Refining a nanobody against a bacterial enamine/imine deaminase

The target is a bacterial enamine/imine deaminase: MTIERIETSKRMSRIVKHNGTIYLCGQVCQDATKDITEQTQTMLDKVEALLLQAGSDKKHILSATIYVKDMSYFSEMNAVWDAWVIEGYAPARACVAAKMAREALLVEISVVAAEIQA

The starting nanobody, numbered sequentially along its chain, is: QVQLVETGGGLVQPGGSLRLSCTASGFDIRKNYMHWVRQAPGKGLEWLSGILPYSGFTFYADSVKGRFTISRDNAKNTLYLQMNSLQPDDTAVYFCAKSGGGFRIDEFDYWGQGTQVTVSS

Computed backbone of the complex, before any changes:
């Protein structure tokens, strides 16, 4: 199977597909001036947008690694996550604290998903 | 009570434009997945466009991409579909719908009554 790369720039592809598996580039919020709740919500919206573009959806996420700037954000981030995940379709998840690429970013996610078979 | 009401349909000549409106009550459109769907005479339902909650990312079926634009006014709790370059095969009843998170038509939980769009010379 060939490797398909979608929305490729010099540094990265936003979507990489290989053997029915979809790898998304790291996703962050739409507006980093917002609080953790808004940053998480718009981050997850962007994940869902890329999954739909790639022929997948949030029921087909295999793996999710969530990076929070500080574990003090964990409870508020989870409130958004728990409302967003479809019951029975939670991915394999890890959540860890990490220093972000930009100071204002509170959360980032790395997602691997399965392509929906037609 | 959840209710969706479409307006703005009518008769238009080929190449013309229309803007459809869908006023929602009983829920906040900013917090919900909103969609436009049409049904041409004798055909099944065709999903046209959707908008994600909060961020407002938009999606389009290939059949309407570049011609139709979905938008919303959260203060008026109203969804819009701007339709340009209309052709006779765009003739259909147009519905707005709400879902809890899916983009498959069978996952949509509330629908409007529909508004007729007819493209004819």
């Amino acid at each position: 199977m060939t490797i398909e790369r979608i929305e490729t720039s010099k540094r990265m592809s936003r979507i990489v597909k290989h053997n029915g598996t979809i790898y998304l580039c790291g996703q962050v919020c739409q507006d980093a001036t917002k609080d953790i709740t808004e940053q998480t919500q718009t981050m997850l919206d962007k994940v869902e947008a890329l999954l739909l573009q790639a022929g997948s959806d949030k029921k087909h996420i295999l793996s999710a690694t969530i990076y929070v700037k500080d574990m003090s954000y964990f409870s508020e981030m989870n409130a958004v996550w728990d409302a967003w995940v479809i019951e029975g379709y939670a991915p394999a998840r890890a959540c860890v604290a990490a220093k972000m690429a930009r100071e204002a970013l509170l959360v980032e996610i790395s997602v691997v998903a399965a392509e929906i078979q037609a | 009570q959840v209710q969706l009401v479409e307006t703005g349909g009518g008769l238009v000549q080929p190449g013309g434009s229309l803007r459809l409106s869908c006023t929602a009550s009983g829920f906040d459109i900013r917090k919900n997945y909103m969609h436009w769907v049409r049904q041409a005479p004798g055909k099944g339902l065709e999903w046209l466009s959707g908008i994600l909650p909060y961020s407002g990312f938009t999606f389009y079926a290939d059949s309407v991409k570049g011609r139709f634009t979905i938008s919303r006014d959260n203060a008026k709790n109203t969804l819009y579909l701007q339709m340009n370059s209309l052709q006779p095969d765009d003739t259909a009843v147009y519905f707005c719908a709400k879902s809890g998170g899916g983009f498959r038509i069978d996952e949509f939980d509330y629908w409007g009554q529909g508004t007729q769009v007819t493209v004819s010379s």

All structures and effects on binding described here are computed by a model, and none is measured.

Step 1. F57Y, in the nanobody's CDR2, is predicted to bind about as well as the starting design, which remains the parent. The phenylalanine lies against D45, K46 and A49 on a target helix. Tyrosine keeps the contacts with K46 and A49 but gives up D45, and its added hydroxyl finds no steady hydrogen-bond partner. The ring's contact with D45 therefore seems dispensable.

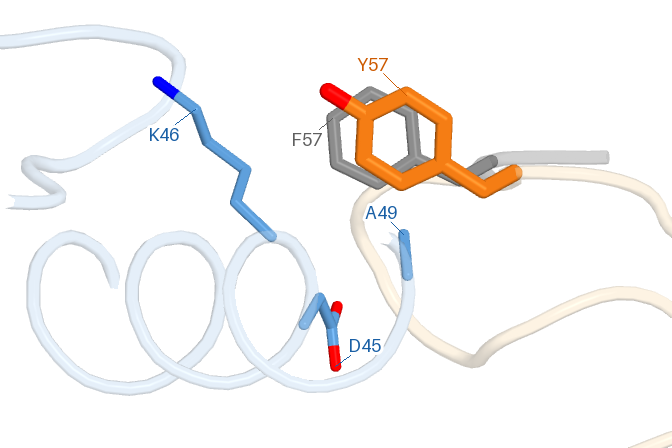
F57Y beside target D45, K46 and A49, with the old side chain in gray, the new one in orange and target residues in blue. The close-ups each come from a single predicted structure, whose polar contacts are dashed; some don't hold up in repeat predictions, and the text doesn't count them.

Step 2. With S55K in CDR2, the nanobody is predicted to bind worse, and the change is dropped. The serine sits against target D45 and hydrogen-bonds to it through both backbone and side chain. A lysine near an aspartate might look like an easy salt bridge, but the model cannot place this variant with confidence. One possible reason is that a long, charged side chain is hard to accommodate where the loop runs so close to the helix.

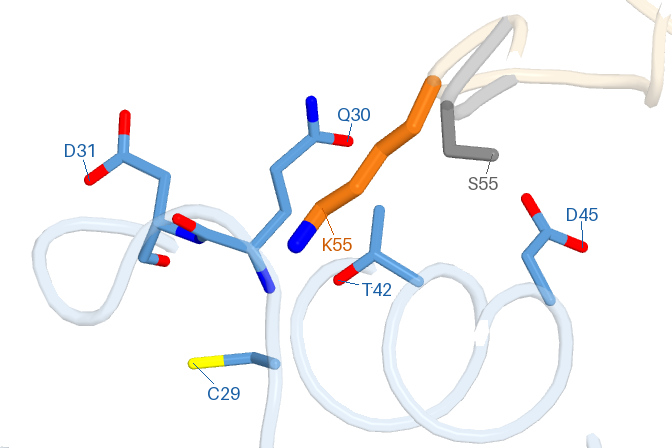
S55K laid onto the parent's pose, with target C29, Q30, D31, T42 and D45.

Step 3. Y54L, at the neighboring CDR2 position, makes the design less likely to bind, by the model. The parent's tyrosine rests against target Q41, whereas the leucine variant has no reliable pose to inspect. Leucine is hydrophobic but lacks a flat face to lay along a glutamine side chain, so the loss may come from removing the ring. The parent keeps its tyrosine.

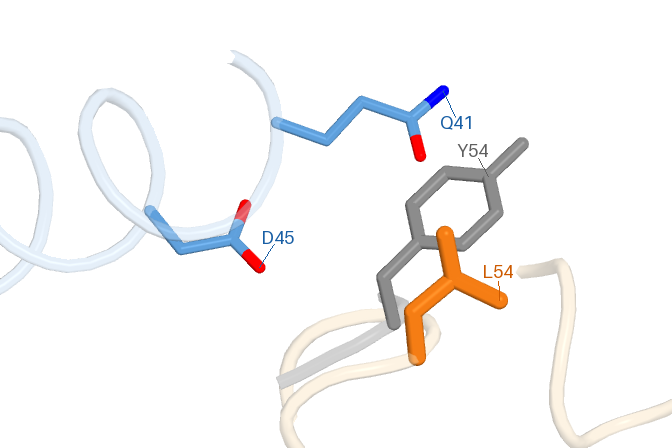
Y54L shown with target Q41 and D45.

Step 4. The CDR2 change L52Y is predicted to bind worse and is not kept. The nanobody's L52 touches target D45 and A49, putting a nonpolar side chain against the helix at a small alanine. With tyrosine, the predicted complex becomes uncertain. Tyrosine adds both bulk and a hydroxyl that is costly to bury without a partner, and this step alone cannot separate the two.

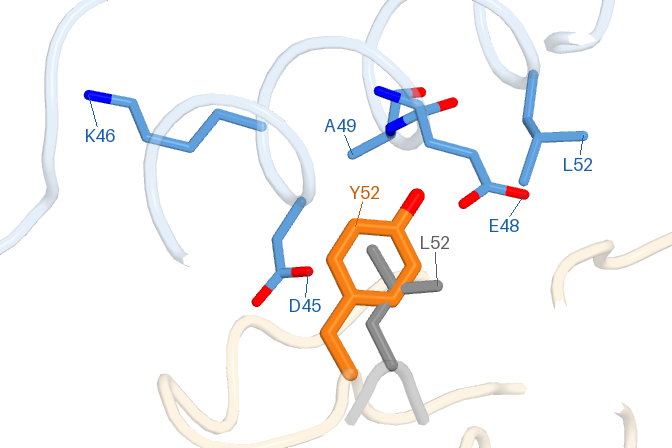
The nanobody's L52Y near target D45, K46, E48, A49 and L52.

Step 5. L52R/F59L changes two CDR2 positions together, and the model rates binding as less likely. In the parent, the nanobody's L52 meets target D45 and A49, while its F59 covers target A49 and L52. The variant yields no trustworthy arrangement. Arginine brings a charge into a packed spot and leucine shrinks the neighboring hydrophobic surface, so either or both could be responsible. Neither is carried forward.

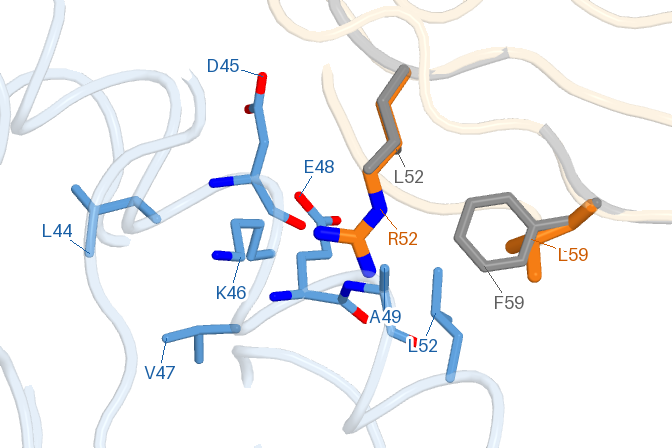
L52R/F59L superimposed on the parent's pose, with target residues including D45, E48, A49 and L52.

Step 6. F57A in CDR2 leaves predicted binding essentially unchanged, and the parent stays. Where phenylalanine reaches target D45, K46 and A49, alanine only grazes A49. Removing a whole ring at no apparent cost suggests that it contributes little overall. A residue can sit in the interface without doing much to hold it together.

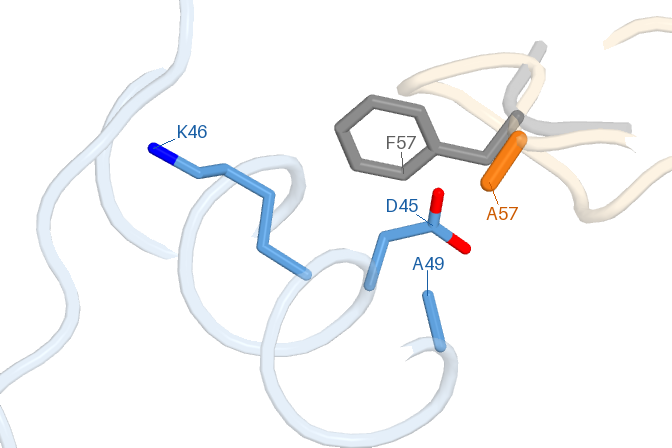
F57A opposite target D45, K46 and A49.

Step 7. In CDR1, R30N gives a design about as likely to bind as the parent, by the model. The arginine forms a salt bridge with target E38, and the shorter, neutral asparagine makes no lasting contact with the target. Surface salt bridges often add little because water solvates the separated charges well, which may be the case here. R30 is retained.

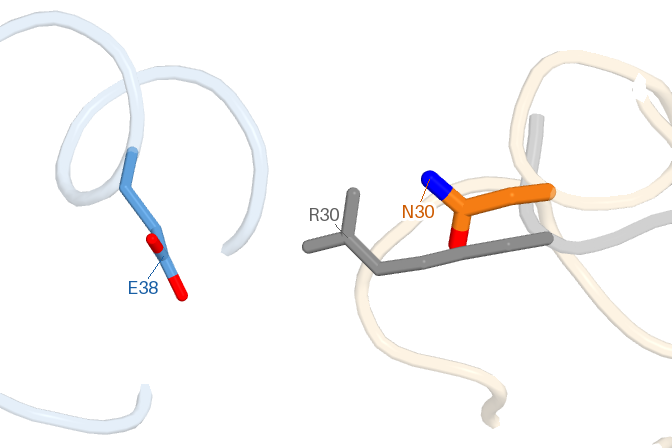
R30N shown with target E38.

Step 8. F59Y in CDR2 is predicted to bind worse, so phenylalanine stays. Its ring lies on target A49 and L52, both nonpolar, and the tyrosine variant cannot be positioned reliably. Since the only chemical difference is a hydroxyl, a reasonable inference is that this hydrophobic patch offers that group either no room or no partner.

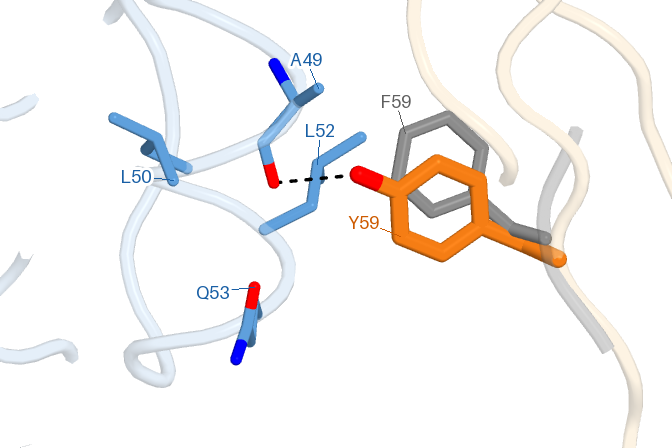
F59Y near target A49, L50, L52 and Q53.

Step 9. Pairing a CDR2 change with a CDR3 change, S55P/E107D is less likely to bind, by the model, and is discarded. The parent's S55 hydrogen-bonds to target D45, and its E107 forms a salt bridge with target K59. Proline removes both the hydroxyl and the backbone NH, while aspartate keeps the charge but shortens its reach. With two changes and no dependable structure, the loss cannot be assigned to either.

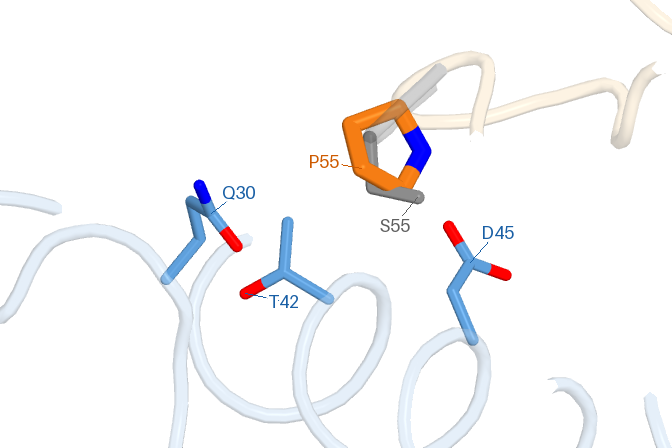
The S55P change with target Q30, T42 and D45.

Step 10. F57I in CDR2 is predicted to bind better and becomes the parent. Isoleucine keeps the contacts with target K46 and A49 and lets go of D45, while the nanobody's S55 gains a backbone hydrogen bond to target Q30. Tyrosine and alanine also lose D45 without any benefit, so that alone is unlikely to be the reason. More plausibly, a compact branched side chain still covers the helix while letting the loop settle more favorably.

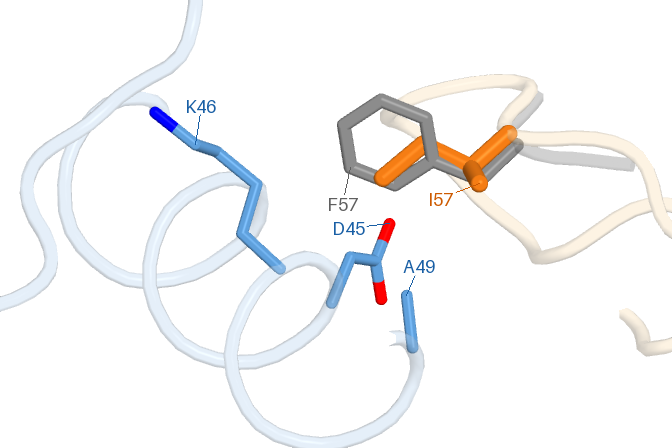
F57I against target D45, K46 and A49.

Step 11. Y33D/Y54T, spanning CDR1 and CDR2, is predicted to bind far worse than the new parent and is dropped. The nanobody's Y33 leans on target E48 and hydrogen-bonds to E48 and K58, and its Y54 lies against target Q41. The model finds no convincing placement for the variant. Two rings disappear, and the aspartate would put a negative charge near E48. These are plausible costs, although their shares are unknown.

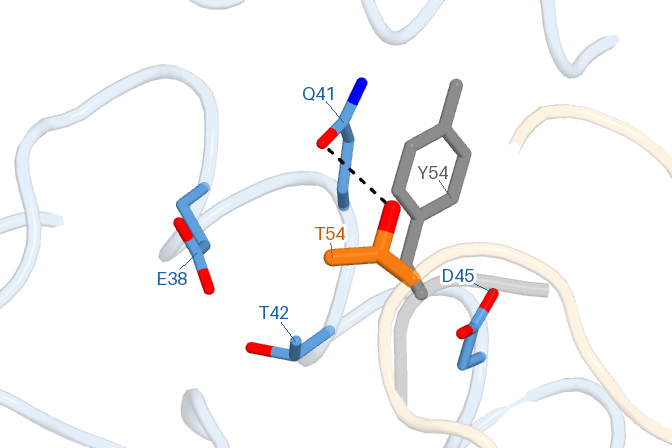
The Y54T change with target E38, Q41, T42 and D45.

Step 12. With I57K/E107Y, in CDR2 and CDR3, the model makes binding much less likely, and the parent is unchanged. Its I57 contacts target K46 and A49, while its E107 now only brushes target K59. The variant's pose is too uncertain to read. Lysine could be repelled by K46, and tyrosine replaces an acid near K59 with a bulky ring, but neither change is tested alone.

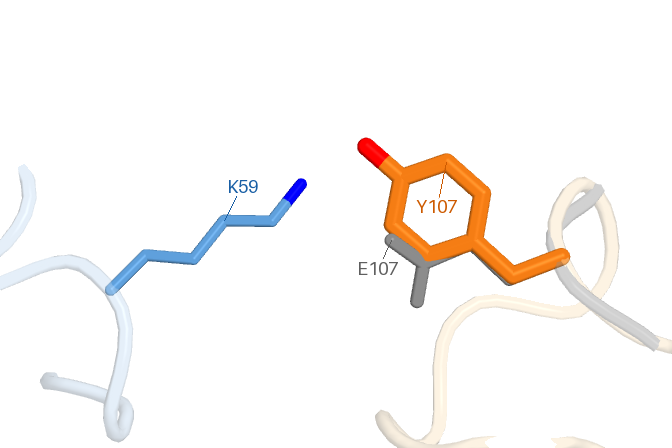
The E107Y change laid onto the parent's pose, with target K59.

Step 13. L52F in CDR2 gives a nanobody that is predicted to bind better, and it is carried forward with F57I. Leucine touches target D45 and A49, and phenylalanine extends that coverage to target E48 and L52. Elsewhere, the nanobody's Y54 gains a backbone hydrogen bond to D45, and its Y33 loses the hydrogen bond to target K58. A ring apparently fits here, which points to the hydroxyl as the problem in step 4, although that step has a different parent.

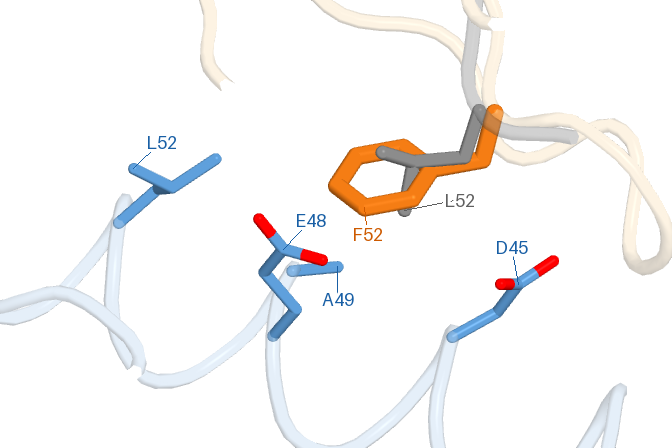
The nanobody's L52F with target D45, E48, A49 and L52.

Step 14. I29F/F108I, in CDR1 and CDR3, is more likely to bind, by the model, and both changes join the parent. Neither position makes steady contact with the target before or after. The one new contact is between the nanobody's Y54 and target D45. An indirect effect on loop shape is possible, but the contacts do not really explain the gain or show which change matters.

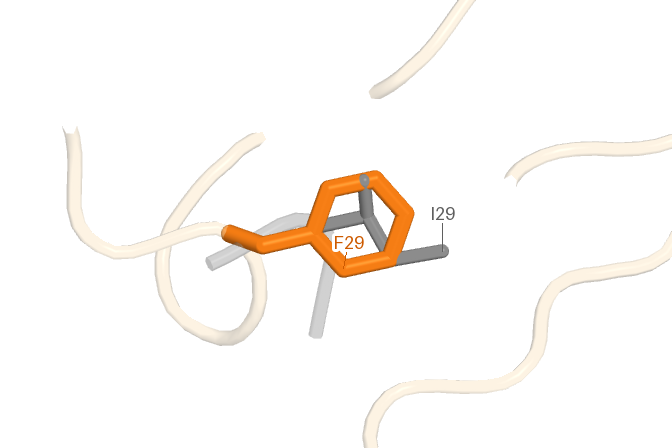
The I29F change, with no target residue close enough to be drawn.

Step 15. S55L in CDR2 makes no appreciable difference to predicted binding, so serine stays. Leucine loses the side-chain hydrogen bond to target D45 and the backbone one to target Q30. It keeps the backbone bond to D45 and spreads its packing from target T42 and D45 to Q30 and K46 as well. Elsewhere in the nanobody, Y33 regains its bond to target K58, R104 touches target D57, D106 pairs with target K59, and I57 loses K46. The gains and losses seem to cancel.

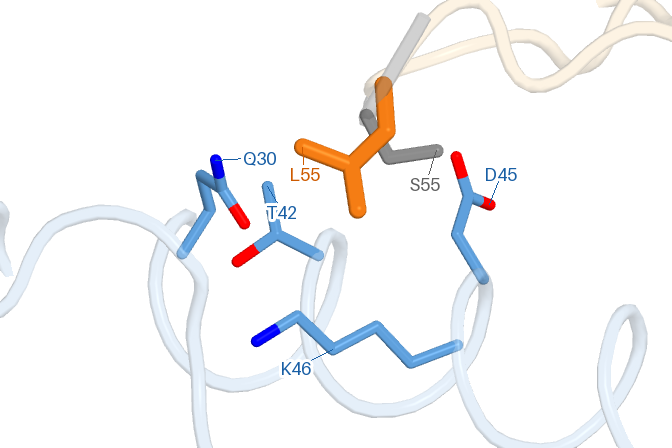
S55L among target Q30, T42, D45 and K46.

Step 16. At the same position, S55V is predicted to bind about as well as the parent and is not adopted. Like leucine, valine touches target Q30, T42, D45 and K46 and retains only the backbone hydrogen bond to D45. The nanobody's Y54 also reaches target T42, its R104 meets target D57, and its E107 forms a salt bridge with target K59. The serine hydroxyl thus looks replaceable in this parent, and lysine's earlier result may reflect charge or length more than the missing hydroxyl.

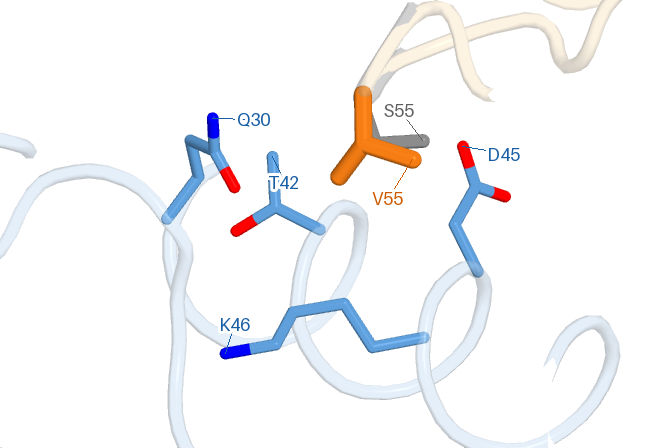
S55V among target Q30, T42, D45 and K46.

Step 17. Y54F in CDR2 is predicted to bind better and is kept. Phenylalanine makes the same contacts as tyrosine, lying against target Q41 and D45 with a backbone hydrogen bond to D45, so the contacts do not account for the gain. Perhaps the hydroxyl costs something to desolvate and returns nothing. Together with Y54L, this suggests that the ring is the useful part.

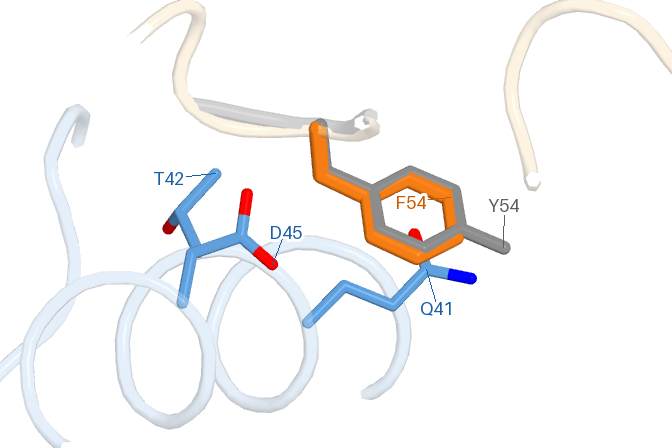
Y54F beside target Q41, T42 and D45.

The best design is I29F/L52F/Y54F/F57I/F108I, which has a confidently modelled interface and is predicted to bind far better than the start: QVQLVETGGGLVQPGGSLRLSCTASGFDFRKNYMHWVRQAPGKGLEWLSGIFPFSGITFYADSVKGRFTISRDNAKNTLYLQMNSLQPDDTAVYFCAKSGGGFRIDEIDYWGQGTQVTVSS

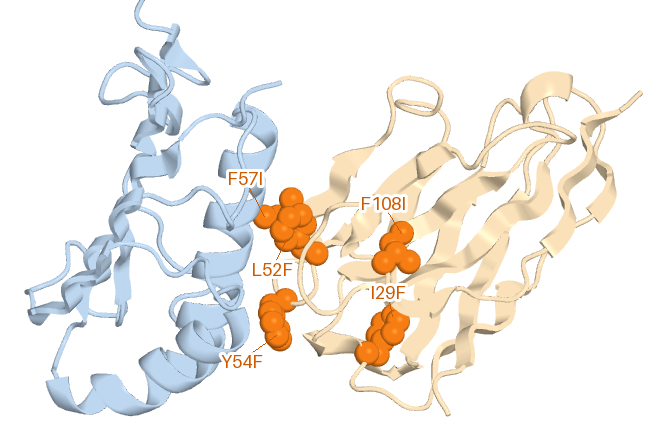
The whole final complex, with the target in pale blue, the nanobody in pale orange and the side chains that differ from the start as orange spheres.

For this target, the predictions favor a CDR2 that lays nonpolar side chains along the helix from target Q41 to L52. On the nanobody, that means phenylalanine at 52 across target D45, E48, A49 and L52, at 54 against target Q41 and D45, and at 59 over target A49 and L52. Isoleucine does best at 57, beside target K46 and A49. Position 55 accepts serine, valine or leucine, all of which keep a backbone hydrogen bond to target D45.

Polar contacts surround this core in the final model. The nanobody's Y33 and the backbone of its F103 hydrogen-bond to target E48, the backbone of its G101 bonds to target K58, and its R104 bonds to the backbone of target S56 and pairs with target D57. F103 and R104 also rest on target L52. None of these nanobody residues is changed on its own, so their importance is less certain, while the salt bridge from R30 to target E38 appears optional.

The predictions disfavor tyrosine in place of phenylalanine at nanobody positions 52, 54 and 59, leucine at 54, and lysine at 55. New charges at 33, 52 and 57 also fare poorly, though only in paired changes. Although the helix carries several charged residues, the model prefers well-fitted nonpolar side chains supported by backbone hydrogen bonds.